The target is an RES domain-containing protein from Betaproteobacteria.

Target sequence: MILKPLQDIIAYRMHQPKWAVAPTSGAGAAKAGGRANRVGTPALYLALEVATAVAEYQQLSPLLPPGTLVSYRVTAAPVVDFTAGFRGDHWSPLWESFFCDWRRDWFNKRIEPPSWVLGDEVIAAGAKGILFSSTQAAGGTNLVLFVDQLDNTDRLEVIDPAGALPRDQASWGESPA

Starting binder sequence: RLRLLSVTVIATFPSGKTVSITLNDKGKLKIEEPLGVRIHRITITEAFLEFEVEDENGKIYTAKVPLRKRKR

Predicted starting complex, target first:
């Protein structure tokens, strides 16, 4: 595996309203699974570019969006660097399947996606996440953080100096009618 | 009757740089962010678009723009 540190980088995520109250939470991905996390494993999927974060959000939800794009400051080491893909002799053979159609595997075929095994291996190796190319935004970079792996030397902070993010789900559109 | 129309919001900073946020009539969001300007947050609801941005000097700007479904 290729490993690198992330030191004080900026990343982004667009949240559905119910998750914007907990912008560092991996609970949504833990509930449904994600590309690199099995059901039950908390993960936070970020992008290194605003345009990438928006494209990733809108891929599966083409309807008029309620949502909040949030900026983060991230320090995490080590992180797996898969941005060059399956090249050279740095990767065990299963990494060739990292970009499998994990949704079809899990939701349609009812089989474990091979990328979930890779996520488990990354966690077992003590890495905090994976950098990988976006398939939704050409030239874009995604970052998945396994938030339970973060320790006291790491940092995942929301950039919200005005305190404008919602405090709970009621603040998003709760309306006692 | 009411229809969704395309909305573009352009924020122009004193430097002359602009941030453009477009919500089209199919609900697709496009954001154009110039170099040296950083978006902290964009909130979109059915009623408004709100954003916070930081310019190249670290100054923070906020705006809240109502979204209209119909205007004649």
């Amino acid at each position: 595996m290729i490993l690198k540190p992330l030191q004080d980088i900026i990343a982004y995520r667009m949240h559905q309203p119910k998750w914007a109250v907990a912008p560092t939470s991996g609970a949504g991905a833990a509930k449904a699974g994600g590309r690199a996390n099995r059901v039950g494993t908390p993960a936070l999927y970020l992008a290194l570019e605003v345009a990438t974060a928006v494209a990733e959000y809108q891929q599966l939800s083409p309807l008029l969006p309620p949502g909040t794009l949030v900026s983060y400051r991230v320090t995490a080491a080590p992180v797996v660097d898969f941005t060059a893909g399956f090249r050279g002799d740095h990767w065990s053979p299963l990494w060739e399947s990292f970009f499998c159609d994990w949704r079809r595997d899990w939701f349609n075929k009812r089989i474990e996606p091979p990328s979930w095994v890779l996520g488990d291996e990354v966690i077992a190796a003590g890495a905090k996440g994976i950098l990988f190319s976006s398939t939704q935004a050409a030239g874009g970079t995604n970052l998945v953080l396994f938030v339970d792996q973060l320790d006291n030397t790491d940092r995942l902070e929301v950039i919200d100096p005005a305190g404008a993010l919602p405090r709970d789900q009621a603040s998003w559109g709760e309306s006692p009618a | 009757r009411l229809r969704l129309l395309s909305v573009t919001v352009i924020a122009t900073f004193p430097s002359g740089k602009t941030v453009s946020i477009t919500l089209n009539d199919k609900g697709k969001l496009k954001i154009e962010e110039p170099l040296g300007v950083r978006i902290h947050r964009i909130t979109i609801t059915e009623a408004f678009l709100e954003f916070e941005v930081e310019d190249e000097n670290g100054k923070i700007y906020t705006a809240k723009v109502p979204l209209r479904k119909r205007k004649r």

Every structure and every effect on binding described here is predicted by computation, not measured.

## I42→L

The starting design is the first reference, the best design so far against which a variant is compared. Its I42, on strand 5, shares a backbone hydrogen bond with target L69. With I42→L, predicted affinity is about the same. L42 keeps the bond, although binder R41 loses contact with target T68. A main-chain bond probably tolerates an exchange between such similar side chains. The reference is unchanged.

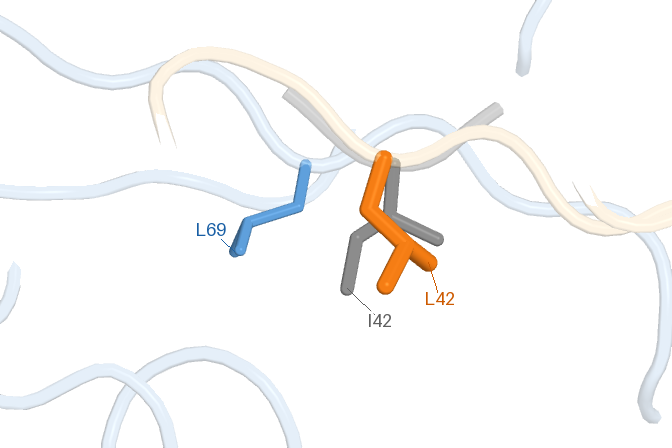
I42→L beside target L69, with the old side chain in gray, the new one in orange and target residues in blue. Here and below, any dashes link polar atoms that lie close in one sampled model; the discussion ignores those that don't recur across predictions.

## E33→D

Binder E33 sits in a loop and only grazes target Y12 and V50. Shortening it to aspartate leaves predicted affinity essentially unchanged. D33 has no lasting contact with the target, which suggests that the glutamate's light touch contributes little. The mutation is not kept.

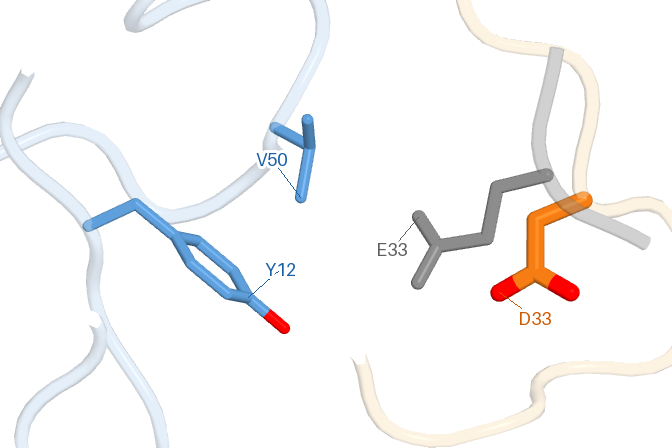
E33→D with target Y12 and V50.

## E52→L

On binder strand 6, E52 lies just within reach of P161 and A162 in a target loop. When leucine replaces it, predicted affinity decreases. The variant has no reliably modelled placement, so its contacts cannot be read. A branched hydrocarbon may be a poor partner for the loop's polar backbone.

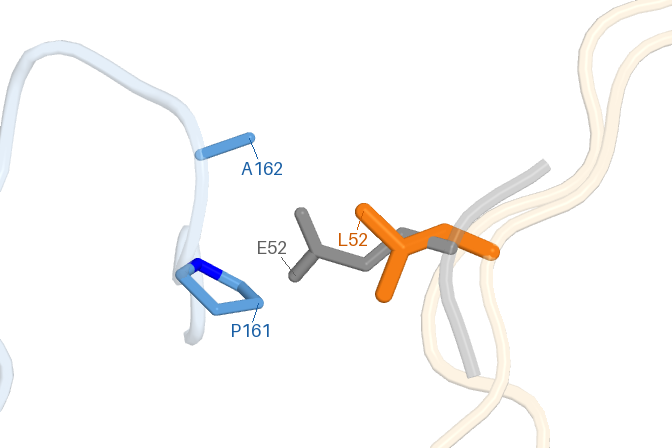
E52→L with target P161 and A162.

## E52→M

E52→M puts a flexible, unbranched side chain at the same marginal contact with target P161 and A162. Predicted affinity is lower than the reference's. M52 packs against target P161, binder H40 gains a hydrogen bond to target S71, and binder R41 forms a salt bridge with target D160. These gains do not explain the result, but they show that added contacts need not make a better design.

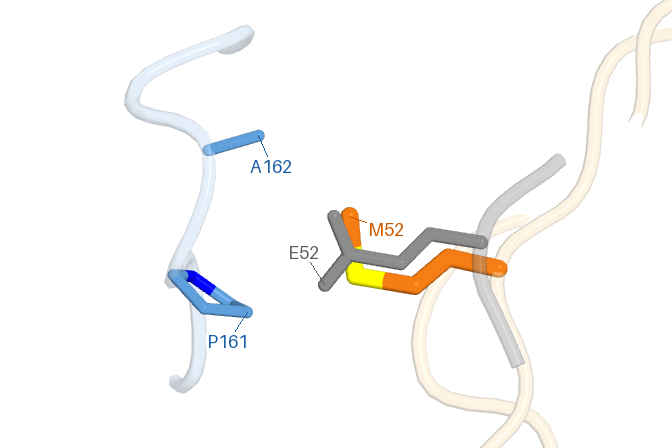
E52→M with target P161 and A162.

## E52→R

E52→R reverses the charge of the binder residue that brushes target P161 and A162. Predicted affinity decreases, and no dependable binding geometry emerges. Arginine might seem a natural partner for nearby target D160, yet it fares worse than glutamate, as leucine and methionine do. The carboxylate may supply something that all of them lack, so E52 stays.

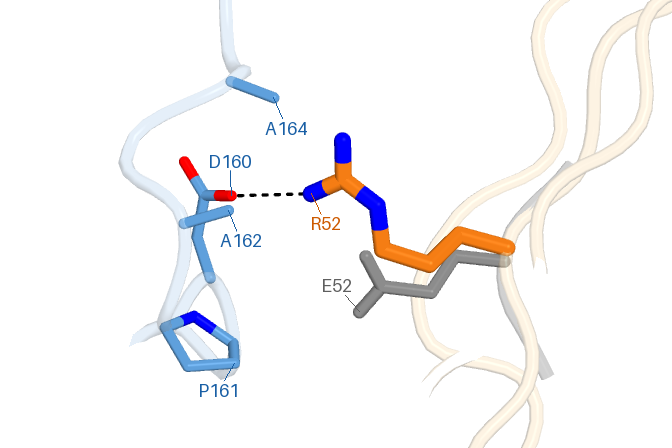
E52→R with target D160, P161, A162 and A164.

## L29→H

Binder L29, on strand 4, packs against V54 in a target helix, and its backbone hydrogen-bonds to target Q58. With histidine here, predicted affinity is lower. The variant's position on the target is uncertain. A polar ring probably suits the valine surface less well than leucine does, and L29 is retained.

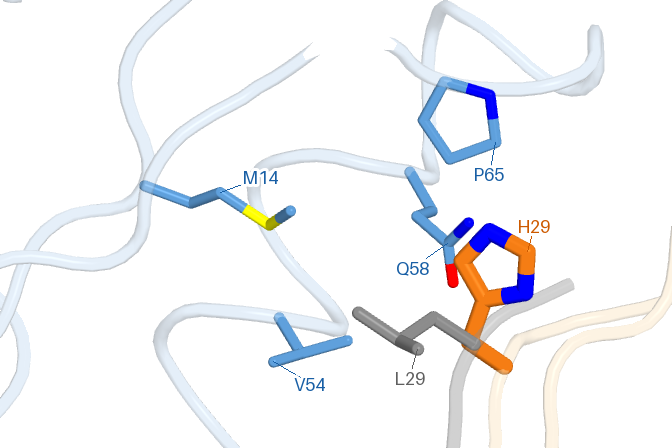
L29→H, laid onto the reference's pose, with target M14, V54, Q58 and P65.

## R41→M

Binder R41, on strand 5, rests against target T68. R41→M removes its charge while preserving a long side chain, and predicted affinity increases. M41 packs against target A164 as well as T68. Binder E52 also settles against target D160 and A162 and hydrogen-bonds to the A162 backbone.

Methionine probably fits this partly nonpolar spot better than a guanidinium group, which is costly to strip of water. The hydrogen bond also suggests a role for E52, since none of the replacements tried there has a side chain well suited to accepting one. This variant becomes the reference.

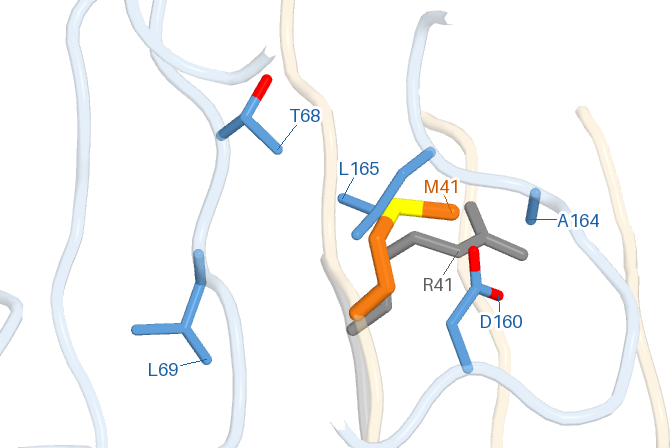
R41→M with target T68, L69, D160, A164 and L165.

## I42→Y

In the new reference, binder I42 packs against target L69 in addition to pairing with its backbone. The mutation to tyrosine makes predicted affinity much lower, and the complex cannot be modelled with confidence. Since leucine was tolerated earlier, the likely difficulty is the large, hydroxyl-bearing ring, which may prevent the two strands from lying together.

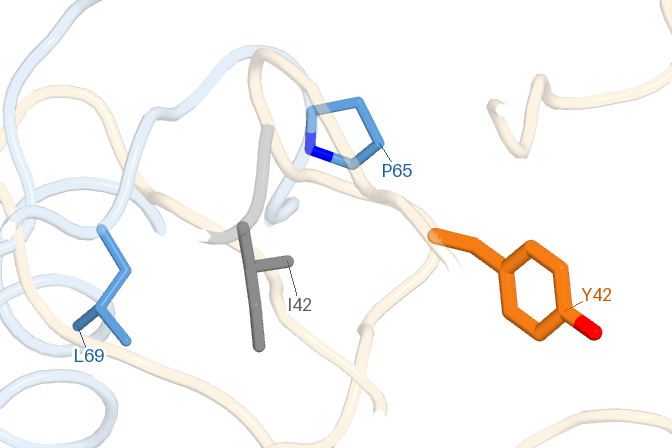
I42→Y, laid onto the reference's pose, with target P65 and L69.

## I44→R

Further along strand 5, binder I44 packs against target L64 and P65 and shares a backbone hydrogen bond with target G67. Predicted affinity decreases with I44→R. The bond to G67 survives, but the packing disappears, and binder L29 loses its backbone bond to target Q58. A charged side chain appears ill suited to this hydrophobic patch, even with the strand pairing intact.

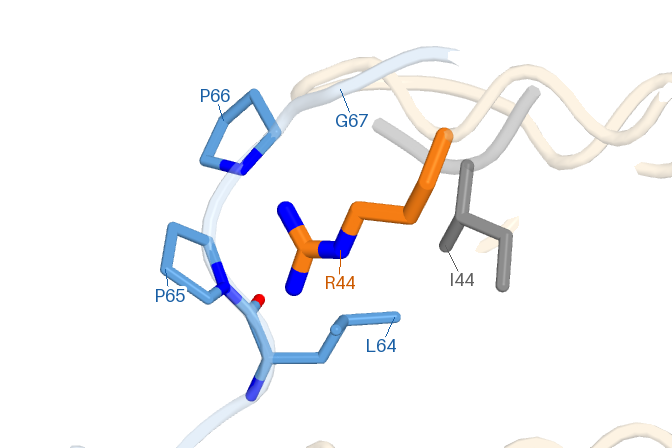
I44→R with target L64, P65, P66 and G67.

## I39→L

Binder I39, also on strand 5, makes only light contact with target Y12, L69 and S71. Changing it to its isomer leucine brings a large decrease in predicted affinity. L39 makes a backbone hydrogen bond to target S71 and binder T43 packs against target T68, while the bond from binder L29 to target Q58 is lost. These shifts hardly account for so large an effect. Isoleucine branches at its β-carbon and favors extended strands, so it may help hold the binder's edge in shape.

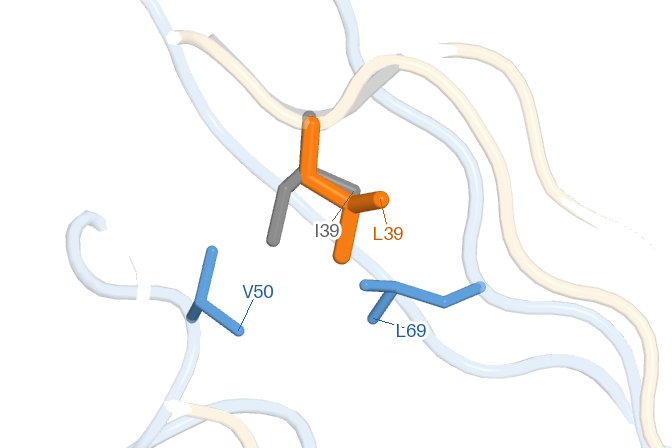
I39→L with target V50 and L69.

## L29→A and I44→L

This variant changes two binder residues that touch target L64. L29 also contacts target V54 and Q58, while I44 also contacts target P65 and G67. Predicted affinity is lower for the pair.

A29 scarcely reaches V54 and L64, and L44 keeps L64 and the G67 bond but loses P65. Binder I39 gains a backbone bond to target S71, whereas binder G27 loses its bond to target Q58 and binder M41 leaves target A164. Thinner hydrophobic packing is a plausible cause, though the effects of the two mutations cannot be separated. Neither is kept.

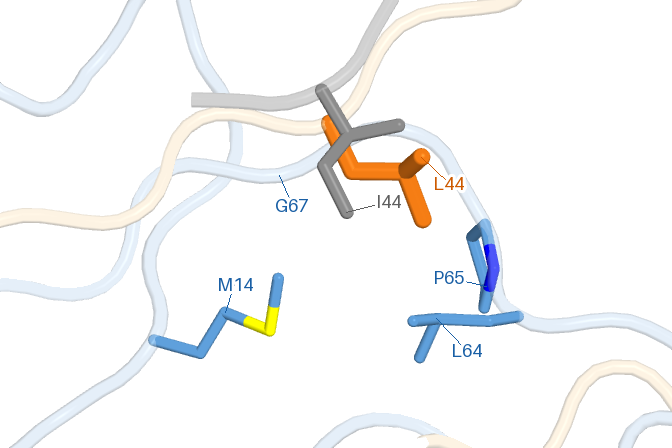
I44→L with target M14, L64, P65 and G67.

## E52→K

With M41 in place, binder E52 packs against target D160, P161 and A162 and hydrogen-bonds to the A162 backbone, despite sitting close to the like charge of D160. On substitution with lysine, predicted affinity decreases sharply. No trustworthy bound arrangement is found. Lysine's ammonium group cannot accept a hydrogen bond, and the results at this position together suggest that glutamate's fit to the loop outweighs any repulsion from D160.

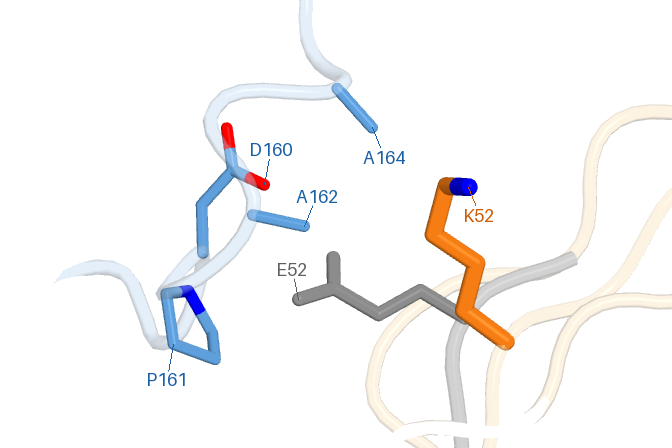
E52→K with target D160, P161, A162 and A164.

## I44→P

I44→P places proline where the binder packs against target L64 and P65 and pairs with the backbone of target G67. Predicted affinity is far lower, and the variant has no well-defined position on the target. Proline lacks an amide hydrogen and restricts the main chain. It probably disrupts the pairing that survives with arginine or leucine here.

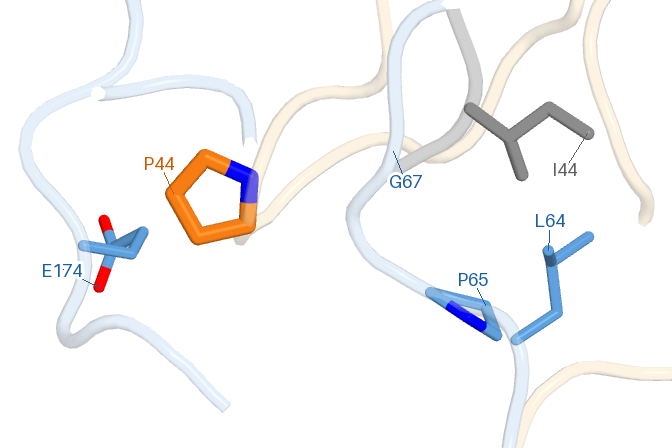
I44→P, laid onto the reference's pose, with target L64, P65, G67 and E174.

## V9→A and E33→T

Binder V9, on strand 2, has no steady contact with the target, and binder E33 just skims target V50. With V9→A and E33→T together, predicted affinity increases.

Neither new residue holds a contact with the target. Elsewhere, binder R38 now packs against target I10, and binder I39 replaces I31 against target V50. Binder L29 loses its bond to target Q58, and binder E52 its packing with target D160. The binder may be seated a little differently, but neither mutation can be credited alone. Both pass into the new reference.

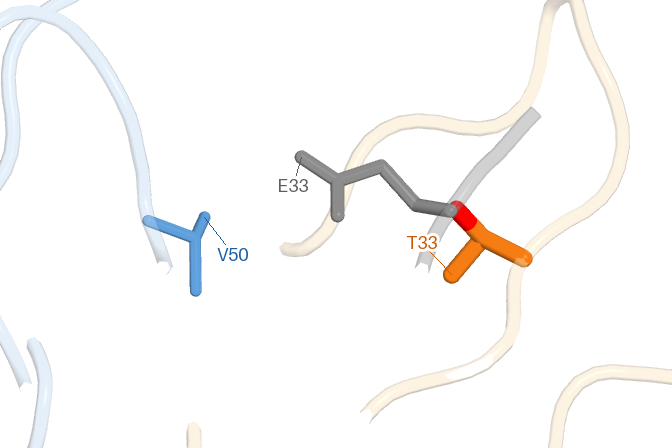
E33→T with target V50.

## K64→F

Binder K64 lies on strand 7 and makes no persistent contact with the target. Predicted affinity is lower with phenylalanine in its place. F64 does not engage the target either. Binder I31 returns to target V50 in place of I39, and binder E52 regains target D160. The contacts offer no clear explanation, and K64 stays.

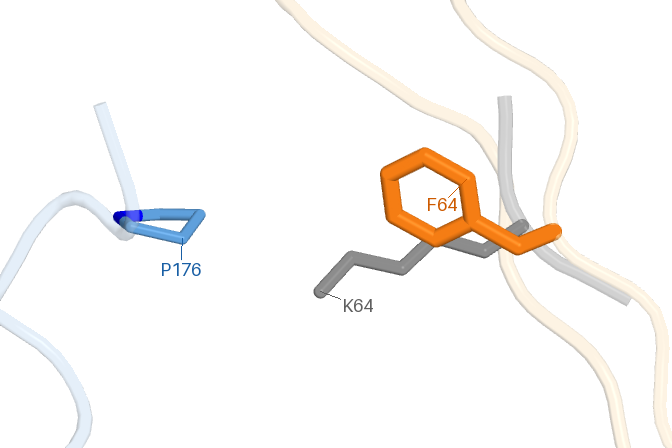
K64→F with target P176.

## Y61→L

Y61, on the same binder strand, likewise has no steady contact with the target. Y61→L gives a variant whose predicted affinity is higher. L61 remains clear of the target, but binder M41 now packs against target L165 and binder E52 against target D160. The effect is presumably indirect, perhaps through a change in how the binder's sheet presents those residues. This variant becomes the reference.

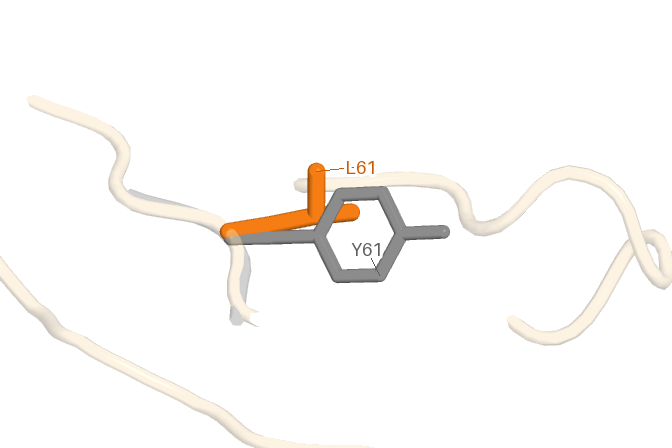
Y61→L, with no target residue close enough to be drawn.

## E54→T

Binder E54 lies near E52 on strand 6 and forms no stable contact with the target. With threonine here, predicted affinity decreases greatly. T54 also stays out of contact, and binder E52 loses its packing against target D160. That small change does not explain the size of the effect, and the mutation is not kept.

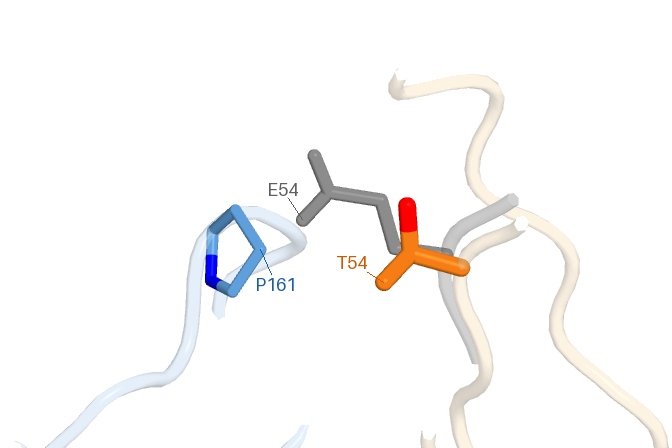
E54→T with target P161.

## What the target favors

The best design carries V9→A, E33→T, R41→M and Y61→L. Its predicted affinity is much higher than the starting design's, and its interface is modelled with confidence.

Final binder sequence: RLRLLSVTAIATFPSGKTVSITLNDKGKLKIETPLGVRIHMITITEAFLEFEVEDENGKILTAKVPLRKRKR

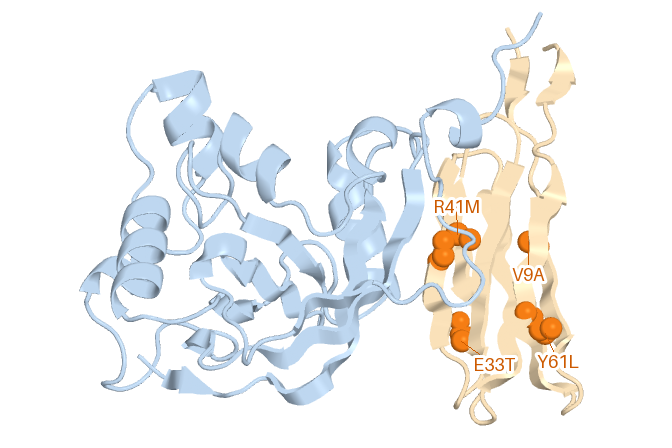
The whole final complex, with the target in pale blue, the binder in pale orange and the side chains that differ from the start as orange spheres.

The predictions favor a binder that lays a strand alongside the target's own, with binder H40, I42 and I44 pairing through their backbones with target S71, L69 and G67. Along this strand they favor isoleucine at 39 against target V50, methionine over arginine at 41 against target A164 and L165, and an aliphatic residue at 42. Isoleucine at 44 and leucine at 29 cover target L64, with L29 also reaching target V54.

On the other flank, the predictions favor glutamate at binder position 52, hydrogen-bonded to the backbone of target A162, while binder H40 and I60 pack against target P161. Binder G27 bonds to target Q58 and L64, R38 packs against target I10, and T43 and T45 meet target W172, although none of these binder residues was varied.

The predictions argue against proline or arginine at binder position 44, tyrosine at 42, histidine at 29, and hydrophobic or positive replacements for E52. They also favor keeping I39, E54 and K64, where little or no contact with the target is no guarantee that a mutation will be harmless.